Researcher: The target is a 2OG-Fe(II) oxygenase superfamily domain containing protein from Synechococcus phage S-CAM9.

Target sequence: MNVWKYKLEQHSQIKDELVKSIREHGIRCAKYDGSVDSTVFTDFHSTEPCREYSEIFVPHLQGFLKEILNRTGCGSIDYFWWYARYIQNGEHSWHVHPRSHLSAVYYVRLEEPGDATEFYDPSGLTSFQPNVEEGDIIVFPSYLPHRSKFIESNREKIIISMNFNLGIDTDPTIMRNK

Starting minibinder sequence: MKFDKEKAKKAAELVKSYNPEFTEYEAEQFIDMAKEQTEERGYDAEEIIVHYAFAFGYLTKEEYKEAVKKVKKEKK

Structure prediction before any mutation:
């Protein structure tokens, strides 16, 4: 089971602005969708070309993307991201990410470690939660089943999820070494 | 290029011989991903499986190099 984490060093510097931008986006979307009692807010289905929180977050990903390429030995990477904000017993059931190779979760706001993503290992018929804190990005195979458990009504969980498609070099004797 | 499932299965068995944590579930997922890459990009099924095994952390760099040699040695 190959799940690993990366610490986004700039997290403390960007957290407050990032949280504010995500909350404001969620309020706008709920207003236009007519939802008043939503417990999960996301831009996953949005067709909006410009997502303001991205301007805060994306400039700090270069080191992380380089780490993925170094670990995988792949020559290129395409990626897509979305946020999820969970409140008032919000949850997201067991799922996988089709047509992706690797996925990641960046914990923007995580009030309790027990709210971290829960993974299921079908080979071992067992579940586990990674040991993460705010500012961590956890990377896992896109085919690995995972979920967000119910968030206690007095807490908020904010994540940014990412999917990666890896470009494989045609010369398998050349491996990146770092 | 037409996807060769038997070659993919053989490469998956090779990976399993290096790492018992690479089980039937992982092999099935890797075979599915390899099929997609072969059909879309023309990559060889065995080479894709071995590369994914390294990329996803099932093989060390040394094991990857050995596995590549075995896969290429079988091609004549």
């Amino acid at each position: 089971m190959n799940v690993w984490k990366y610490k986004l060093e700039q997290h403390s510097q960007i957290k407050d602005e990032l949280v504010k931008s995500i909350r404001e986006h969620g309020i706008r979307c709920a207003k236009y969708d007519g939802s008043v009692d939503s417990t999960v807010f996301t831009d996953f289905h949005s067709t909006e070309p410009c997502r303001e929180y991205s301007e805060i977050f994306v400039p700090h990903l270069q080191g992380f993307l380089k780490e993925i390429l170094n670990r995988t030995g792949c020559g290129s990477i395409d990626y897509f991201w979305w946020y999820a904000r969970y409140i008032q017993n919000g949850e997201h059931s067991w799922h996988v990410h089709p047509r992706s190779h690797l996925s990641a979760v960046y914990y923007v706001r995580l009030e309790e470690p027990g709210d971290a993503t829960e993974f299921y290992d079908p080979s071992g018929l067992t579940s586990f939660q990674p040991n993460v804190e705010e500012g961590d990005i956890i990377v896992f195979p896109s085919y690995l089943p995972h979920r967000s458990k119910f968030i206690e009504s007095n807490r908020e969980k904010i994540i940014i999820s990412m999917n990666f498609n890896l470009g494989i070099d045609t010369d398998p004797t050349i491996m990146r070494n770092k | 290029m037409k996807f060769d499932k038997e070659k993919a299965k053989k490469a998956a068995e090779l990976v399993k011989s290096y790492n018992p944590e690479f089980t039937e579930y992982e092999a099935e997922q890797f075979i599915d991903m390899a099929k997609e890459q072969t059909e879309e990009r023309g990559y060889d099924a065995e080479e894709i499986i071995v590369h994914y095994a390294f990329a996803f952390g099932y093989l060390t760099k040394e094991e990857y190099k050995e596995a590549v040699k075995k896969v290429k040695k079988e091609k004549k």

Modeller: All structures and binding outcomes here are computed predictions, not assay measurements.

Researcher: What happens with Tyr52→Phe in the binder's third helix and Tyr58→Phe in the following loop?

Modeller: The variant is predicted to bind more tightly than the starting design. Both mutations remove a hydroxyl. Position 52 trades its hydrogen bond to the target's His101 for packing against that residue and still touches Ile168, while position 58 stays against the target's Asn2. A less polar ring may suit the surface by Ile168, though neither mutation is isolated. Both carry forward, making this variant the reference.

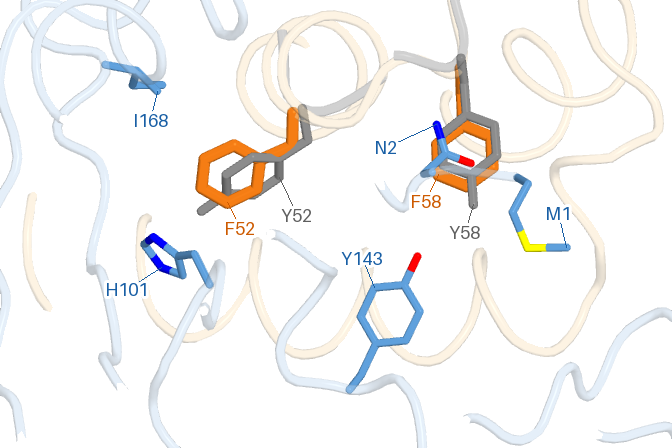
Tyr52→Phe and Tyr58→Phe near the target's Asn2, His101 and Ile168, with old side chains gray, new ones orange and target residues blue. Each close-up shows one of several predicted models, with close polar atoms joined by dashes; the discussion ignores those that don't recur across predictions.

Researcher: And Met33→Arg in the second helix, with Gly57→Pro in the loop?

Modeller: Predicted binding is far weaker. Arg33 keeps methionine's contact with the target's Tyr143 and adds hydrogen bonds to the backbone of His97 and Ser100. Pro57 retains glycine's backbone hydrogen bond to the target's Asn2. These contacts don't explain the loss; burying a charge or stiffening the loop could be costly.

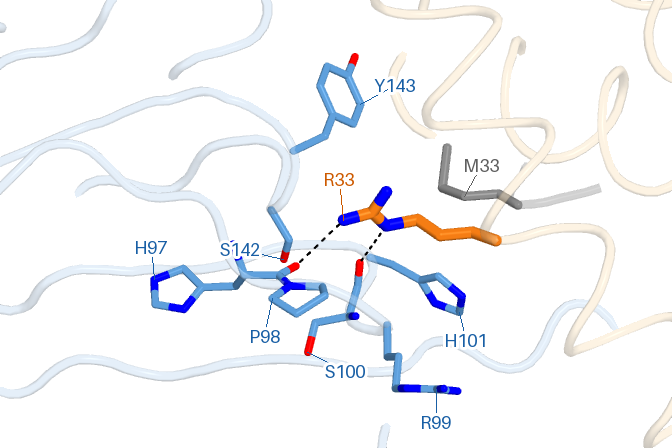
Met33→Arg with the target's His97, Ser100 and Tyr143.

Researcher: What about Gln37→Ala in the second helix and Phe56→Leu in the third?

Modeller: This pair is predicted to bind more weakly. Gln37 only grazes the target's His101, and alanine makes no lasting contact. Phe56 nestles among the target's His101, Leu102, Pro141 and Tyr143, whereas leucine keeps just Leu102 and the backbone hydrogen bond to Asn2. Leucine is hydrophobic too, but probably lacks the breadth to fill this site.

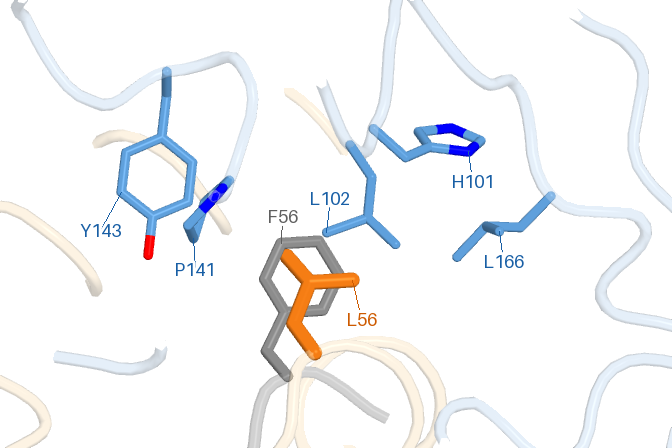
Phe56→Leu among the target's His101, Leu102, Pro141 and Tyr143.

Researcher: How does Glu36→Trp fare, in the second helix?

Modeller: It is expected to bind more weakly than the reference. Glutamate brushes the target's Arg99 and His101, while tryptophan rests against both and Ser100. The binder's Met33 and Gln37 also gain contacts with His101, and its His51 hydrogen-bonds to the backbone of the target's Thr72. The added contacts don't account for the result, though losing a negative charge near Arg99 might.

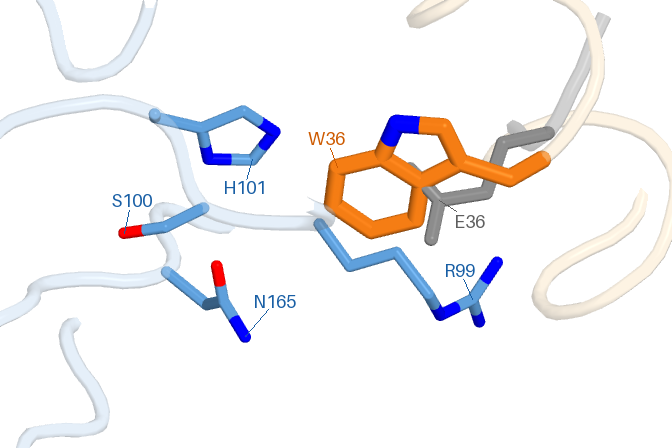
Glu36→Trp beside the target's Arg99, Ser100 and His101.

Researcher: And Gln37→His by itself?

Modeller: The prediction is much weaker binding. In place of glutamine's faint contact with the target's His101, histidine leans against Ile168. That shift hardly explains so large a drop, but a rigid, polar ring may fit poorly where the binder's Ile48 and Phe52 already meet Ile168.

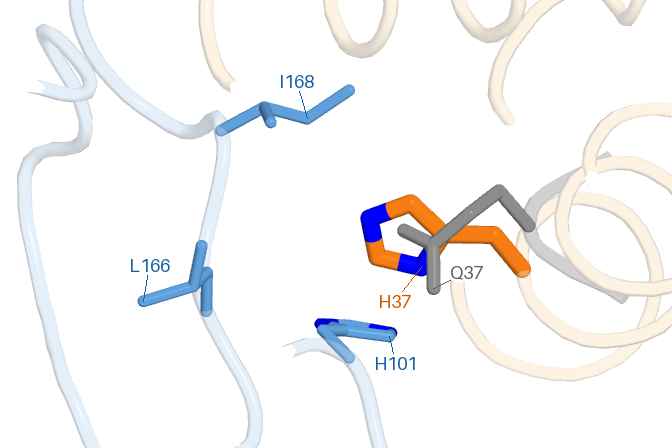
Gln37→His near the target's His101 and Ile168.

Researcher: What comes of Gln29→Ile in the second helix with His51→Val in the third?

Modeller: Together they are predicted to bind more weakly. Ile29 touches the target's Tyr143 as glutamine does, and Val51 keeps histidine's contact with Ile168 while adding Pro172. Both new side chains branch next to the backbone, which helices tend to disfavor. That may matter, but the contacts don't single out a cause.

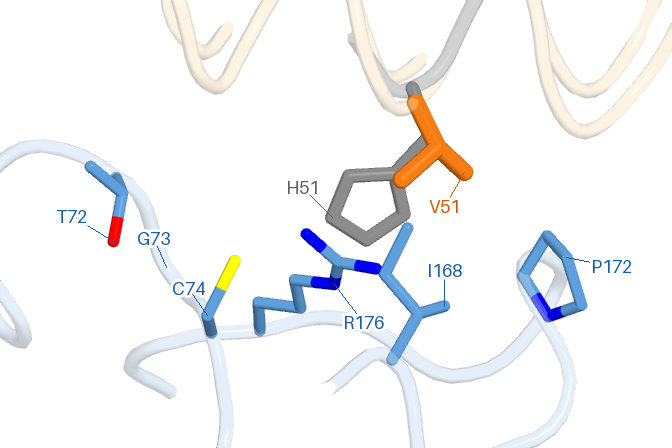
His51→Val near the target's Thr72, Ile168 and Pro172.

Researcher: And Gln29→Val with Phe56→Ser?

Modeller: The variant is predicted to bind far more weakly, and its position on the target is too uncertain to describe new contacts. In the reference, both residues touch the target's Tyr143, with Phe56 also reaching His101, Leu102 and Pro141. Small, polar serine would probably leave that site unfilled, although valine may share the blame.

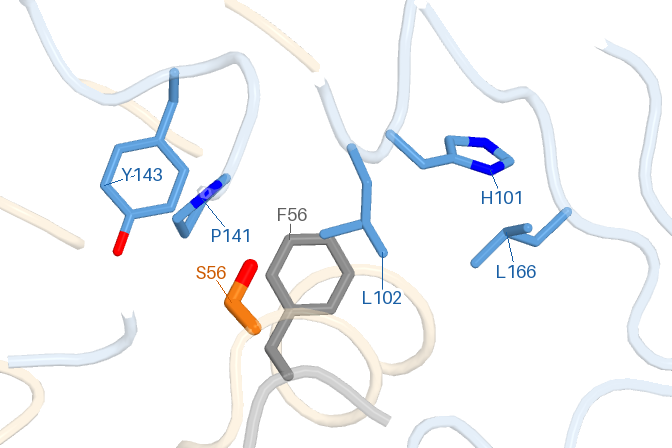
Phe56→Ser with the target's His101, Leu102, Pro141 and Tyr143.

Researcher: What do Tyr25→His and Glu26→Pro do, early in the second helix?

Modeller: They weaken predicted binding sharply. Tyr25 lies against the target's Pro122 and Tyr143 and hydrogen-bonds to the backbone of Tyr143. The shorter histidine keeps the packing but loses that bond. Glu26 also rests on Tyr143, whereas proline only skims it and Ser123. Either the lost bond or proline's constraint on the helix could contribute.

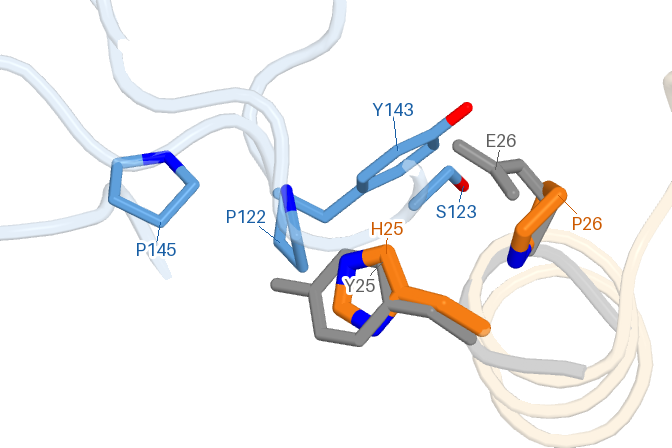
Tyr25→His and Glu26→Pro near the target's Pro122, Ser123 and Tyr143.

Researcher: And Tyr25→Glu alone?

Modeller: This too is predicted to bind much more weakly. Glutamate holds no consistent contact with the target, so both the hydrogen bond and the packing against Pro122 and Tyr143 disappear. Those two target rings likely suit an aromatic partner, and offer little to compensate a carboxylate for giving up water.

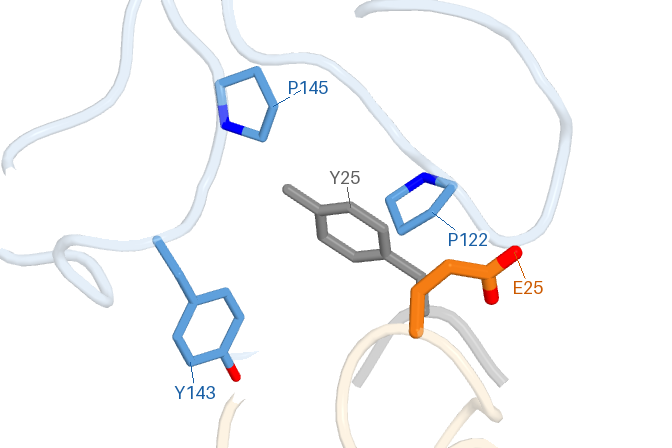
Tyr25→Glu beside the target's Pro122, Tyr143 and Pro145.

Researcher: How about Phe30→Trp in the second helix and Ala55→Val in the third?

Modeller: Modelled binding is far weaker. Trp30 keeps phenylalanine's contact with the target's Tyr143 and adds a hydrogen bond to it. Val55 touches the target's Ile168 as well as Thr72, which alanine already meets. Elsewhere, the binder's Arg41 gains a salt bridge to the target's Asp169, but Phe52 loses contact with His101. Both mutations add bulk, so they may crowd an already snug fit.

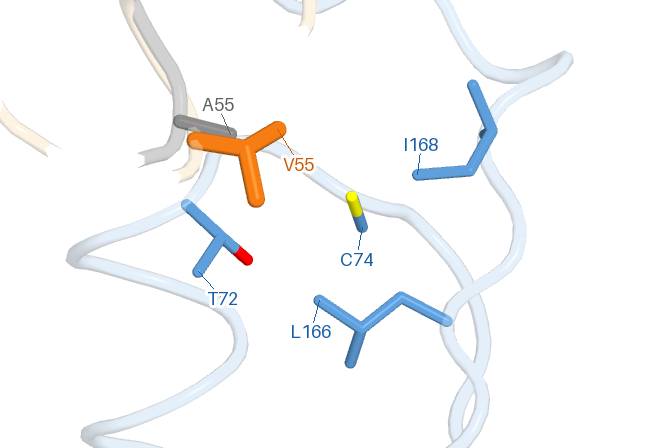
Ala55→Val near the target's Thr72 and Ile168.

Researcher: What if Glu21→Ala, in the loop before the second helix, accompanies Phe56→Leu?

Modeller: The variant is expected to bind more weakly. Alanine gives up glutamate's hydrogen bond to the backbone of the target's Met1, and leucine again loses His101, Pro141 and Tyr143. Seeing the same contacts vanish alongside a different partner mutation strengthens the case for a ring at 56, without proving it.

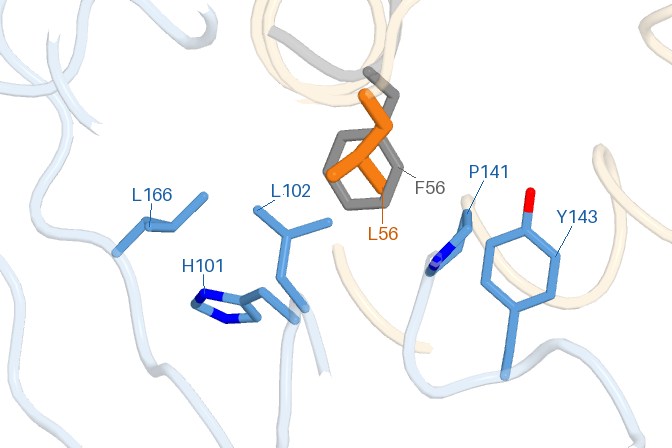
Phe56→Leu with the target's His101, Leu102, Pro141 and Tyr143.

Researcher: And Glu40→Arg, late in the second helix?

Modeller: Predicted binding is essentially unchanged, and the reference keeps Glu40. Glutamate makes only marginal contact with the target's Arg99, and arginine has no persistent partner. Tolerating a charge reversal suggests that this position lies at the edge of the interface.

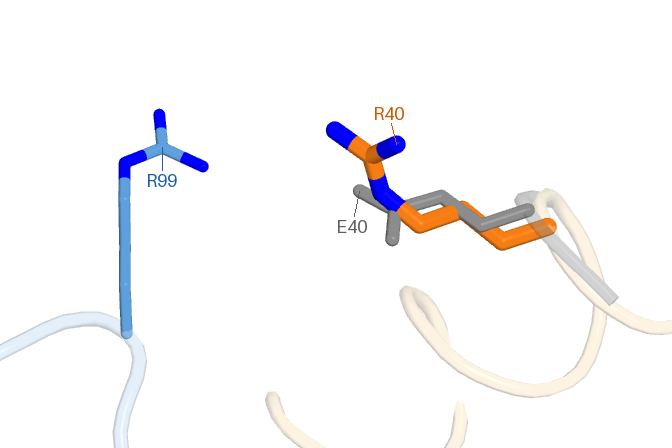
Glu40→Arg near the target's Arg99.

Researcher: What happens with Tyr25→Phe and Phe56→Asn?

Modeller: They are predicted to bind more weakly. Phe25 keeps the target's Pro122 and Tyr143 and adds Tyr120, but has no hydroxyl for the hydrogen bond. Asn56 still touches Tyr143 and hydrogen-bonds to the backbone of His101, while losing Leu102, Pro141 and the bond to Asn2. The binder also shifts: its Met33 and Glu36 reach the target's Pro98, while Phe52 leaves Ile168 and Ala55 leaves Thr72. The new contacts apparently don't make up for the lost hydrophobic packing.

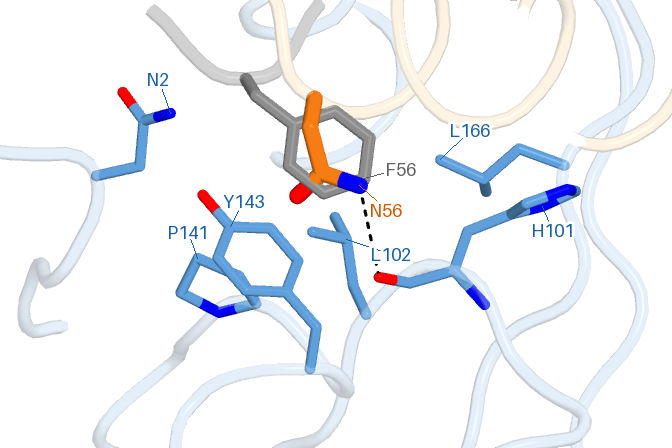
Phe56→Asn among the target's Asn2, His101, Leu102, Pro141 and Tyr143.

Researcher: And His51→Tyr in the third helix?

Modeller: This variant is predicted to bind more tightly and becomes the reference. Tyrosine keeps histidine's contact with the target's Ile168, reaches Pro172 and hydrogen-bonds to the backbone of Thr72. The binder's Met33 also gains contact with the target's His101. Val51 reaches Pro172 too, and His51 bonds to Thr72 in the Trp36 variant, yet both those designs have weaker predicted binding. The benefit may therefore come from combining a broad ring with a well-placed hydroxyl.

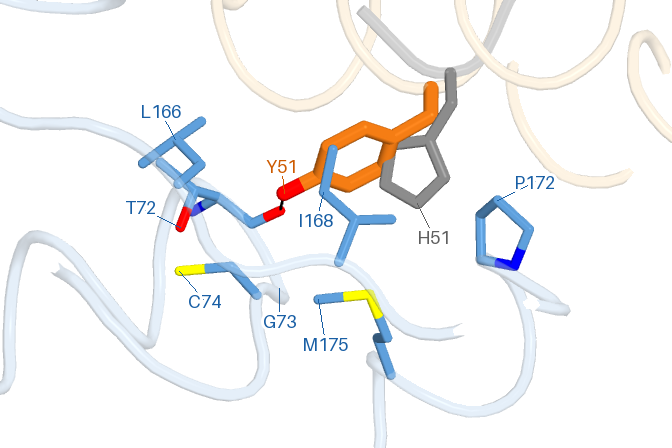
His51→Tyr near the target's Thr72, Ile168 and Pro172.

Researcher: What about Glu26→Leu with Phe52→Ala?

Modeller: Predicted binding is far weaker, and no reliable placement on the target emerges. In the reference, Glu26 touches the target's Tyr143, and Phe52 spans His101 and Ile168. Alanine is probably too small to bridge that pair, though its effect can't be separated from leucine's.

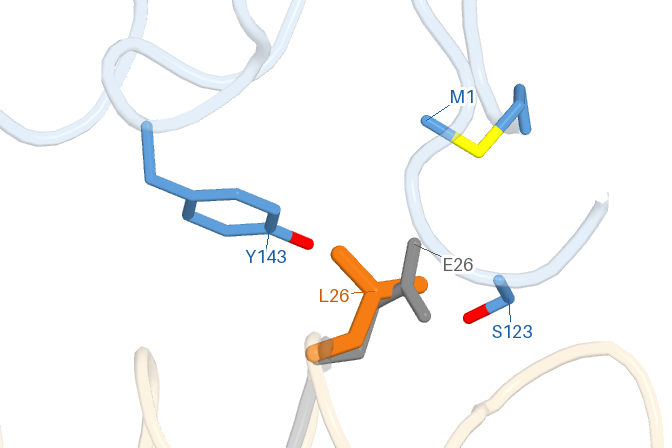
Glu26→Leu near the target's Met1, Ser123 and Tyr143, with the variant laid onto the reference's pose.

Researcher: Which design is best overall?

Modeller: The one carrying His51→Tyr, Tyr52→Phe and Tyr58→Phe. It is predicted to bind more tightly than the starting design, with a confidently modelled interface.

Final sequence: MKFDKEKAKKAAELVKSYNPEFTEYEAEQFIDMAKEQTEERGYDAEEIIVYFAFAFGFLTKEEYKEAVKKVKKEKK

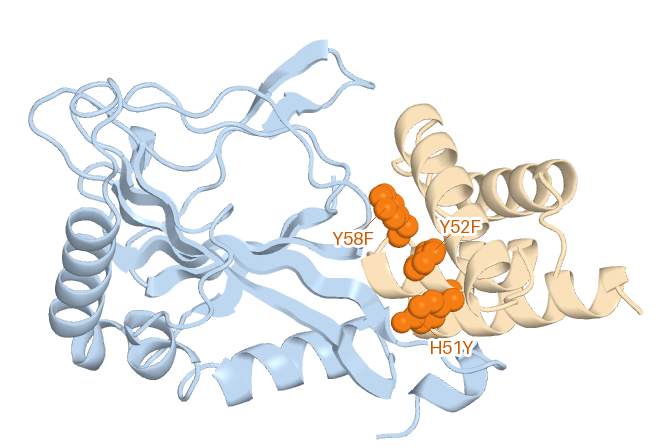
The whole final complex, with the target pale blue, the binder pale orange and side chains that differ from the start as orange spheres.

Researcher: So what does this target want from a binder?

Modeller: The predictions favor aromatic side chains around the target's Tyr143, His101 and Ile168. On the binder's second helix, Tyr25 supplies a ring against Pro122 and Tyr143 plus a hydrogen bond to the target's backbone, while Glu26, Gln29, Phe30 and Met33 also surround Tyr143. On its third helix, Phe56 fills the site by Leu102 and Pro141, Phe52 spans His101 and Ile168, and Tyr51 pairs packing with a hydrogen bond to Thr72. The binder's loop residues Tyr43 and Phe58 extend the interface at Ile168 and Asn2, respectively.

The predictions argue against glutamate at binder position 25, tryptophan at 36 and histidine at 37. Less certainly, because these mutations come in pairs, they disfavor shrinking the rings at 52 and 56, adding bulk at 30 and 55, arginine at 33, and proline at 26 or 57. Position 40 tolerates either charge. Extra contacts often accompany weaker predicted binding, so a side chain's fit appears to matter more than how many residues it touches.